A phenylalanine, set beside a leucine at the start of a helix, is the most distinctive residue of this site on the target, a bacterial polymerase nucleotidyl transferase domain-containing protein. The binder is a 90-residue minibinder. All structures and outcomes described here are computed, with predicted complexes judged at their interface, and none has been measured.

Target sequence: MADDAVIKRLKAMNHQLNKDFGVSKIGIFGSYARGNYDKDSDLDVLIEFDRPVNLFEFSRLKTFLTNQLGIQVDLVTPGALKPLIKDKILKSVSYI

Starting binder: SPPMTKGEIKLLASVARKALEAEGVPPEIFKGIEGPTNEDKKEALRRARAYLRYRRDHAAESEEERAALQNLIDDIERFLREIEAYERAQ

Computed backbone of the complex, before any changes:
Amino acid sequence: MADDAVIKRLKAMNHQLNKDFGVSKIGIFGSYARGNYDKDSDLDVLIEFDRPVNLFEFSRLKTFLTNQLGIQVDLVTPGALKPLIKDKILKSVSYI
Amino acid sequence: SPPMTKGEIKLLASVARKALEAEGVPPEIFKGIEGPTNEDKKEALRRARAYLRYRRDHAAESEEERAALQNLIDDIERFLREIEAYERAQ
């Protein structure tokens, strides 16, 4: 899971994501975090920002990551998660 | 800046739907936001804006909550303008 080529590319972009998009924290969850994924699986990414980010900036980040990683990215923030699901995800997320 | 593409509008509609869900907006309010036509999207966005304005004005209990609602309203208003700009460019 942590050494997958996709995850390695994401880790390599950490500085750029902070500089260009205000990303302060990145986590992987869902099928990729469990190592239970296939070629059609989305990459589930939990994102936190160190500044306010509007819907347009969020959409551009999703497009950027999808293009850079070559797979669909399901990008979420902690505030967008329903309370019950949030606790489950935060306990299972693999931060990078 | 150039108008959004059709694909970008589709993507932003999906992002907006999830943001409205996270804000607790009833799904009936934004039904059609990912509909096949731009008019479907605009009608859904207008309903969502009206709902959020009502909550901002009548139900919000803190300045933090009112600011969050206002930010989403502003994003929706900008999205409506972007869809109209796309239509003018066609």

The binder meets the target with its first and third helices. On helix 1, L11 lies against target K62, L12 against L55 and F56, and V15 against L55, F58 and S59. Further along, binder K18 forms a salt bridge with target D74, and A22 rests on target A80. On helix 3, L72 and D75 contact target L55, with D75 also hydrogen bonding to its backbone, while R78 and E82 lie against target F56. Edits always refer to the binder, and each round is compared with the reference, the best design up to that point.

Round 1 makes L12M/D75A/A85E, and the variant comes out far behind in the prediction. It has no reliable pose, so its contacts cannot be read. Methionine keeps a hydrophobic side chain facing target L55 and F56, and position 85 had no stable contact. Alanine at 75 cannot make the aspartate's hydrogen bond to the L55 backbone, a plausible but unisolated cause.

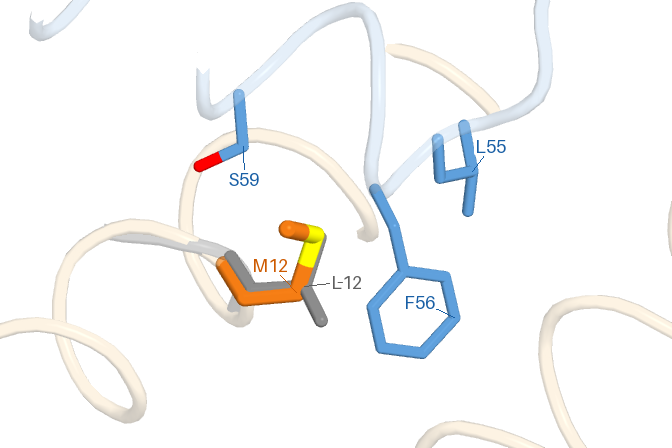
L12M near target L55, F56 and S59, overlaid on the reference pose, with the old side chain gray, the new one orange and target residues blue. Dashes in these pictures mark polar contacts in a single prediction; the text counts only contacts that most of the models share.

With L12I/A22L/E82D in round 2, the modelled interface deteriorates sharply, and the binder cannot be placed with confidence. Isoleucine branches closer to the backbone than the leucine that met target L55 and F56. Leucine adds bulk opposite target A80, and aspartate shortens the side chain that reached F56. Any of these could disturb the fit.

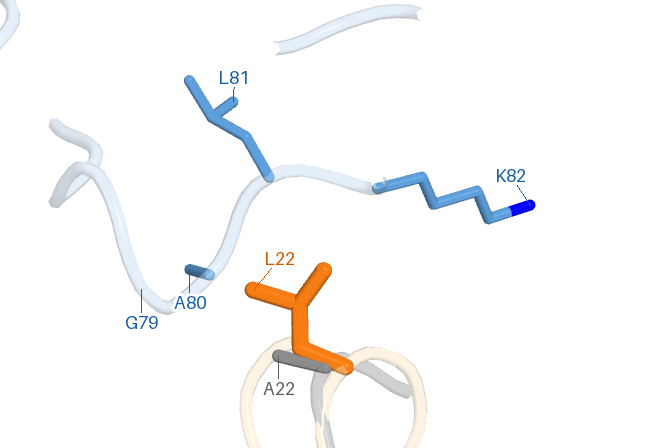
A22L overlaid on the reference pose, with target G79, A80, L81 and K82.

Round 3 tests D75N/E82F, which underperforms badly in silico. No dependable complex emerges. Asparagine is nearly the shape of aspartate but is neutral, and may be a poorer partner for the backbone of target L55, since the start of a helix tends to favor negative charge. The ring at 82 might also crowd target F56.

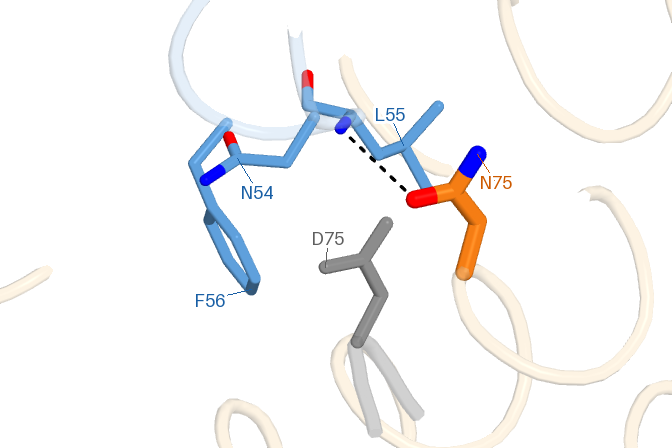
D75N beside target N54, L55 and F56.

L11I/A19R/F79Y, in round 4, ranks much worse. Its placement is uncertain. Binder L11 had rested on target K62, while A19 and F79 only grazed L55 and F56, respectively. A long, charged arginine and an added hydroxyl may be hard to accommodate at the edge of that hydrophobic pair.

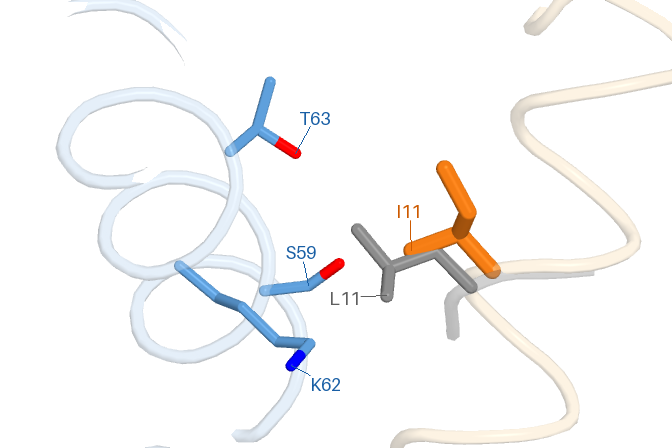
L11I superimposed on the reference pose, near target S59, K62 and T63.

In round 5, L12H/K18R/E82D is predicted to diminish binding greatly. Again the model settles on no clear pose. Histidine brings a polar ring to the spot where leucine covered target L55 and F56, and aspartate has less reach toward F56. Arginine keeps the charge that paired with target D74, though with a different geometry.

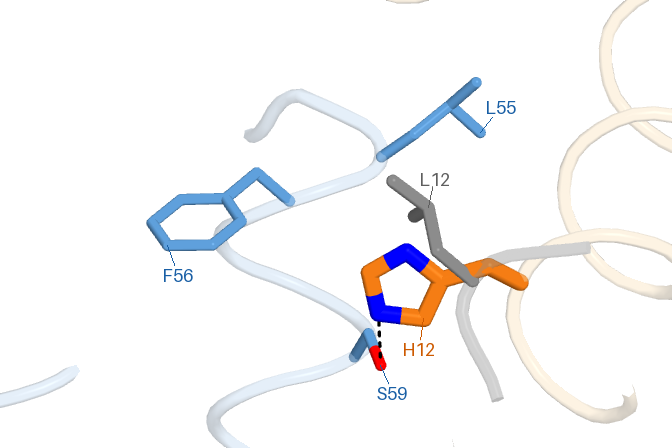
L12H with target L55, F56 and S59.

Round 6 introduces D75S/R78H and falls far behind in the prediction. The pose is unresolved. Serine is short and uncharged, so it may not replace the aspartate at the backbone of target L55. Histidine lacks the long, flexible chain that arginine laid against target F56. The variant thus alters how helix 3 meets both residues.

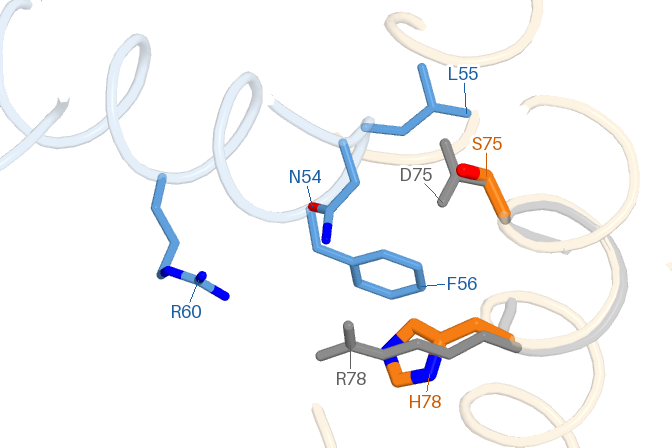
D75S and R78H on the reference pose, with target N54, L55, F56 and R60.

G35S/T37S, the pair in round 7, outperforms the reference in silico. Both positions lie in a binder loop and have no stable target contact before or after, so the contacts do not explain the gain. Replacing glycine may restrict the loop's motion, but that is conjecture. The variant becomes the reference.

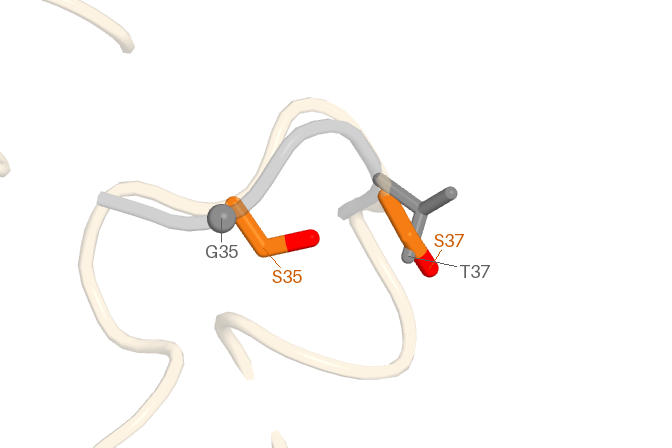
G35S and T37S, with no target residue near enough to be drawn.

Round 8 applies L12A/A19K/E82A, and the variant ranks far worse. It yields no trustworthy pose. The alanines remove most of the side chains that met target F56 from helices 1 and 3, and the cut at 12 also takes cover from L55. Lysine at 19, like arginine earlier, would put a charge near L55.

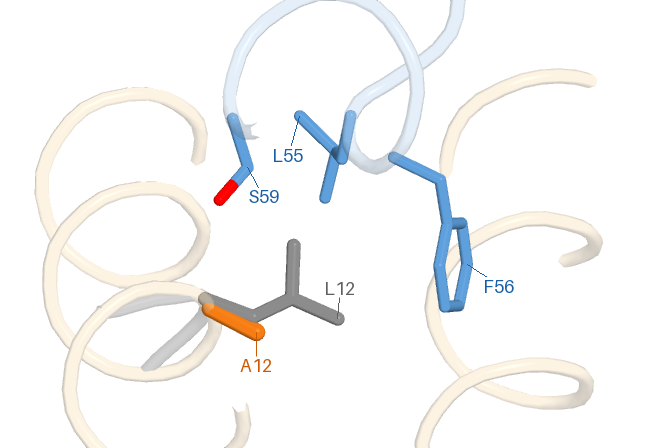
L12A overlaid on the reference pose, facing target L55, F56 and S59.

For L11T/L12M/S14E in round 9, the modelled interface improves. Threonine keeps the contact with target K62, and methionine keeps those with L55 and F56. Position 14, previously without a stable contact, now brushes K62 with a complementary negative charge, and binder A19 settles against L55. A flexible methionine may let helix 1 seat more closely, although the gain belongs to the edits together. Since L12M is tolerated here, suspicion for round 1 shifts toward its companions. All three edits are carried forward.

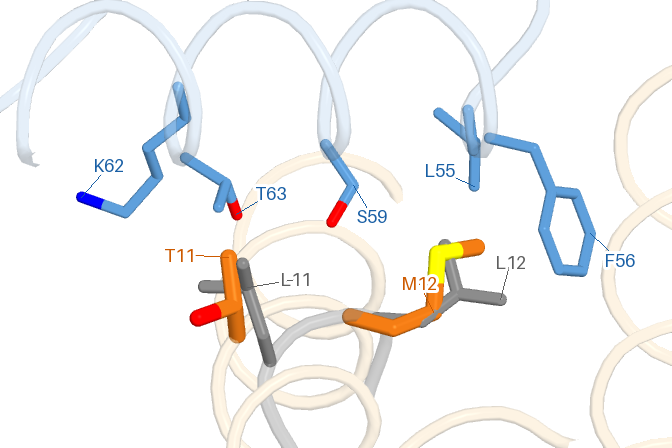
L12M and L11T with target L55, F56, S59, K62 and T63.

Round 10 brings E23K/E28H/N71A, which comes out ahead in the prediction. None of these positions, in helix 1, a loop and helix 3, respectively, has a stable target contact in either design. The edits remove negative charge and add a helix-favoring alanine, so an indirect effect is possible, but the contacts offer no explanation. This design is the new reference.

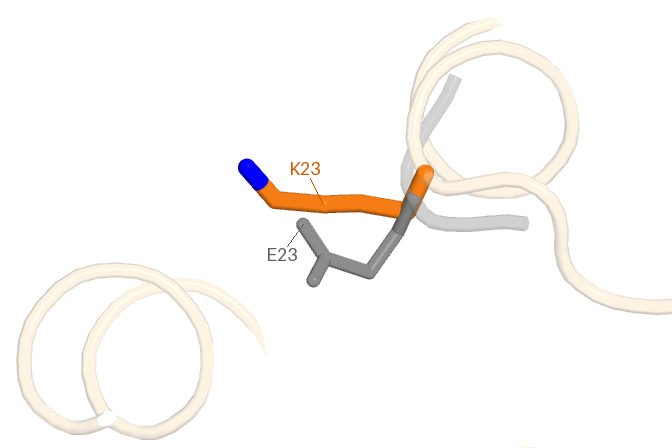
E23K, with no target residue within drawing range.

In round 11, M4I/L72F/E82Q underperforms by a wide margin in silico. Binder F72 still contacts target L55, and Q82 still contacts F56, while position 4 loses its faint touch on F56. Elsewhere, binder M12 gains target S59 and A19 loses its packing on L55. The larger ring at 72 may displace helix 1 from L55, though the other edits could contribute.

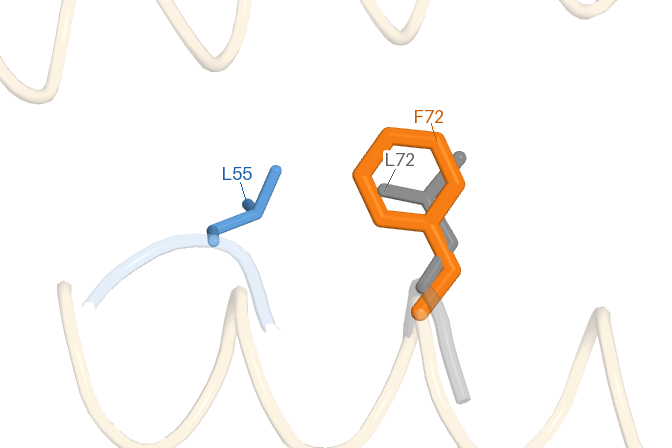
L72F next to target L55.

Round 12 combines A16F/A22H/D75A, and the modelled interface deteriorates severely. Position 16, which only skimmed target L55, now presses a ring against L55 and F56, and H22 stays on target A80. Alanine at 75 gives up the backbone hydrogen bond and is left grazing L55 and F56. Binder M12 gains S59, but M12 and L72 both lose L55, and E82 loses F56. The new ring seems to make its contacts at the expense of its neighbors, just as helix 3 loses a polar anchor.

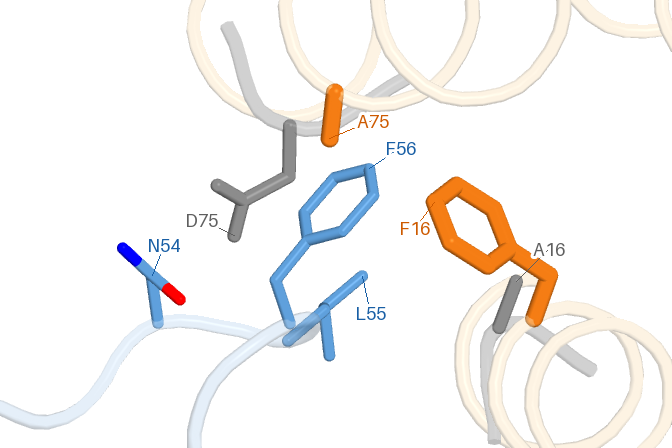
D75A and A16F around target N54, L55 and F56.

M12T/K18V/E82S ranks worse in round 13. Binder T12 keeps target L55 and hydrogen bonds to S59, including through backbone, but no longer covers F56. Valine at 18 forfeits the salt bridge to target D74 and only skims A80, while S82 scarcely reaches F56. Binder T11 picks up S59, and A19 loses L55. The new hydrogen bonds apparently do not make up for the lost packing and charge pairing.

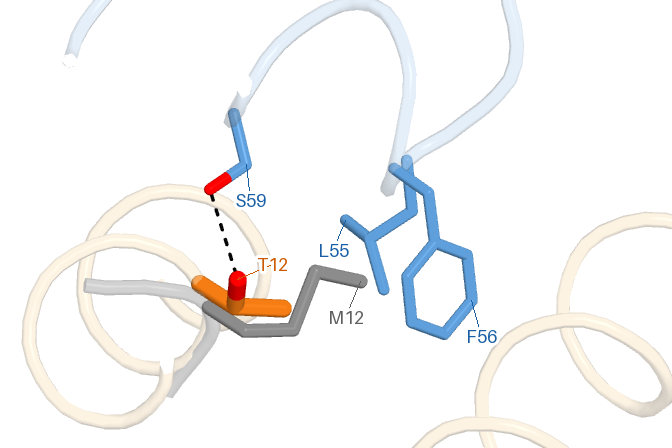
M12T alongside target L55, F56 and S59.

Round 14, R78E/F79L, is predicted to diminish binding. Glutamate at 78 still lies against target F56, leucine at 79 makes fuller contact with that ring than phenylalanine did, and binder M12 gains S59. The contacts therefore do not account for the decline. Reversing the charge at 78 may be unfavorable beside binder D75 and E82, or the smaller residue at 79 may support the binder's fold less well.

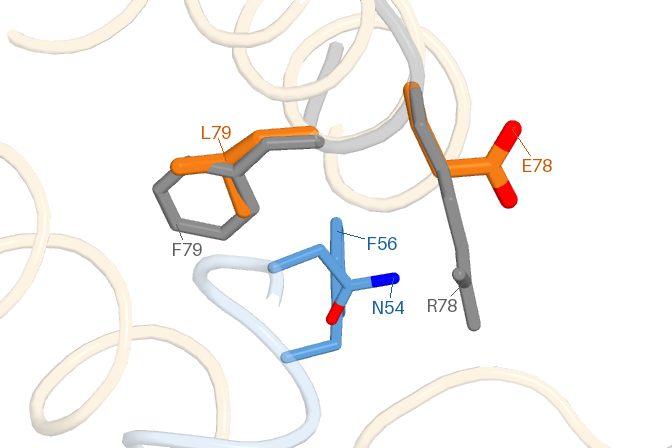
R78E and F79L near target N54 and F56.

With V15D/R78V in round 15, the design comes out far behind in the prediction. No credible pose remains. Binder V15 sat among target L55, F58 and S59, where an aspartate would probably have to shed water without finding a compensating charge. Valine at 78 also has much less reach toward target F56 than arginine.

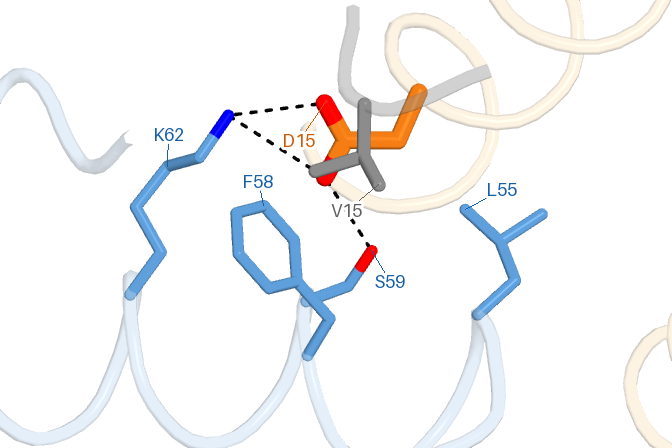
V15D amid target L55, F58, S59 and K62.

Round 16 makes M12L/A22Y/R78F, and the variant underperforms heavily in silico. The model cannot place it reliably. Leucine at 12 contacted target L55 and F56 in the starting design, so the aromatic edits are the likelier culprits. Tyrosine may be too large opposite target A80, and a rigid ring at 78 may not fit against F56 as arginine does.

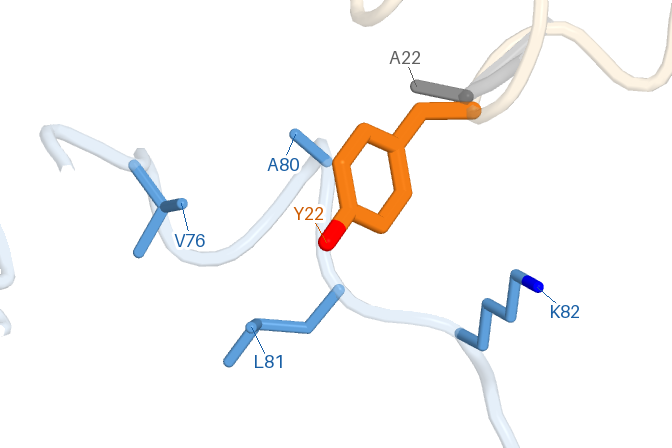
A22Y superimposed on the reference pose, with target V76, A80, L81 and K82.

M12N/A16G/K18R, in round 17, ranks far worse. Its pose is indeterminate. Asparagine puts a short, polar group where methionine covered target L55 and F56, and glycine may loosen helix 1 right beside L55. Arginine at 18 could in principle still pair with target D74, and its own effect cannot be separated from the others.

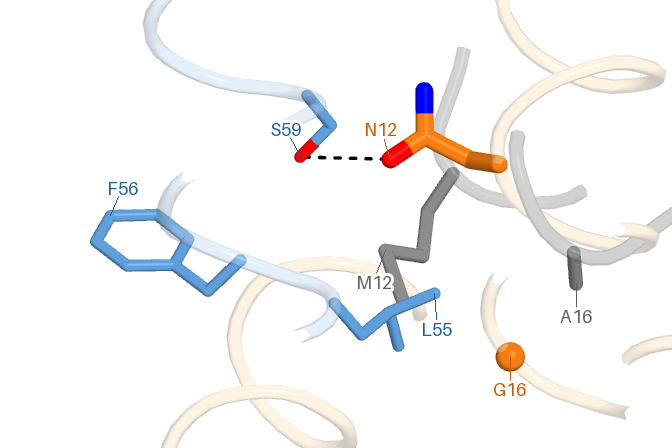
M12N and A16G by target L55, F56 and S59.

The best design overall is that of round 10, carrying L11T/L12M/S14E/E23K/E28H/G35S/T37S/N71A. It ranks far better than the start, with a confidently predicted interface. The original contacts persist, binder A19 lies against target L55, and in this final model E14 forms a salt bridge with target K62.

Final binder: SPPMTKGEIKTMAEVARKALEAKGVPPHIFKGIESPSNEDKKEALRRARAYLRYRRDHAAESEEERAALQALIDDIERFLREIEAYERAQ

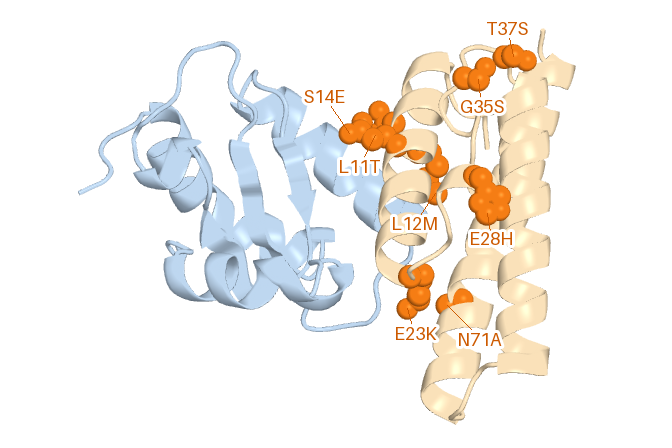
The whole final complex, with the target pale blue, the binder pale orange and side chains that differ from the start as orange spheres.

The predictions favor a binder that encloses target L55 and F56 between two helices. On helix 1, that means methionine or leucine at 12, a compact hydrophobic residue such as valine at 15, and alanines at 16, 19 and 22. On helix 3, they favor leucine at 72, aspartate at 75 for the L55 backbone, and the long side chains of R78 and E82 against F56. Complementary charges flank this core, with binder K18 paired to target D74 and E14 to K62, which T11 also contacts.

The predictions disfavor variants with small or polar residues at 12, charge at 15 or 19, extra bulk at 16, 22 or 72, or replacements for K18, D75, R78 or E82. Because every round changes several residues at once, these preferences are inferences from combinations. Positions away from the interface also merit attention, since editing them improves the computed ranking without giving them any stable target contact.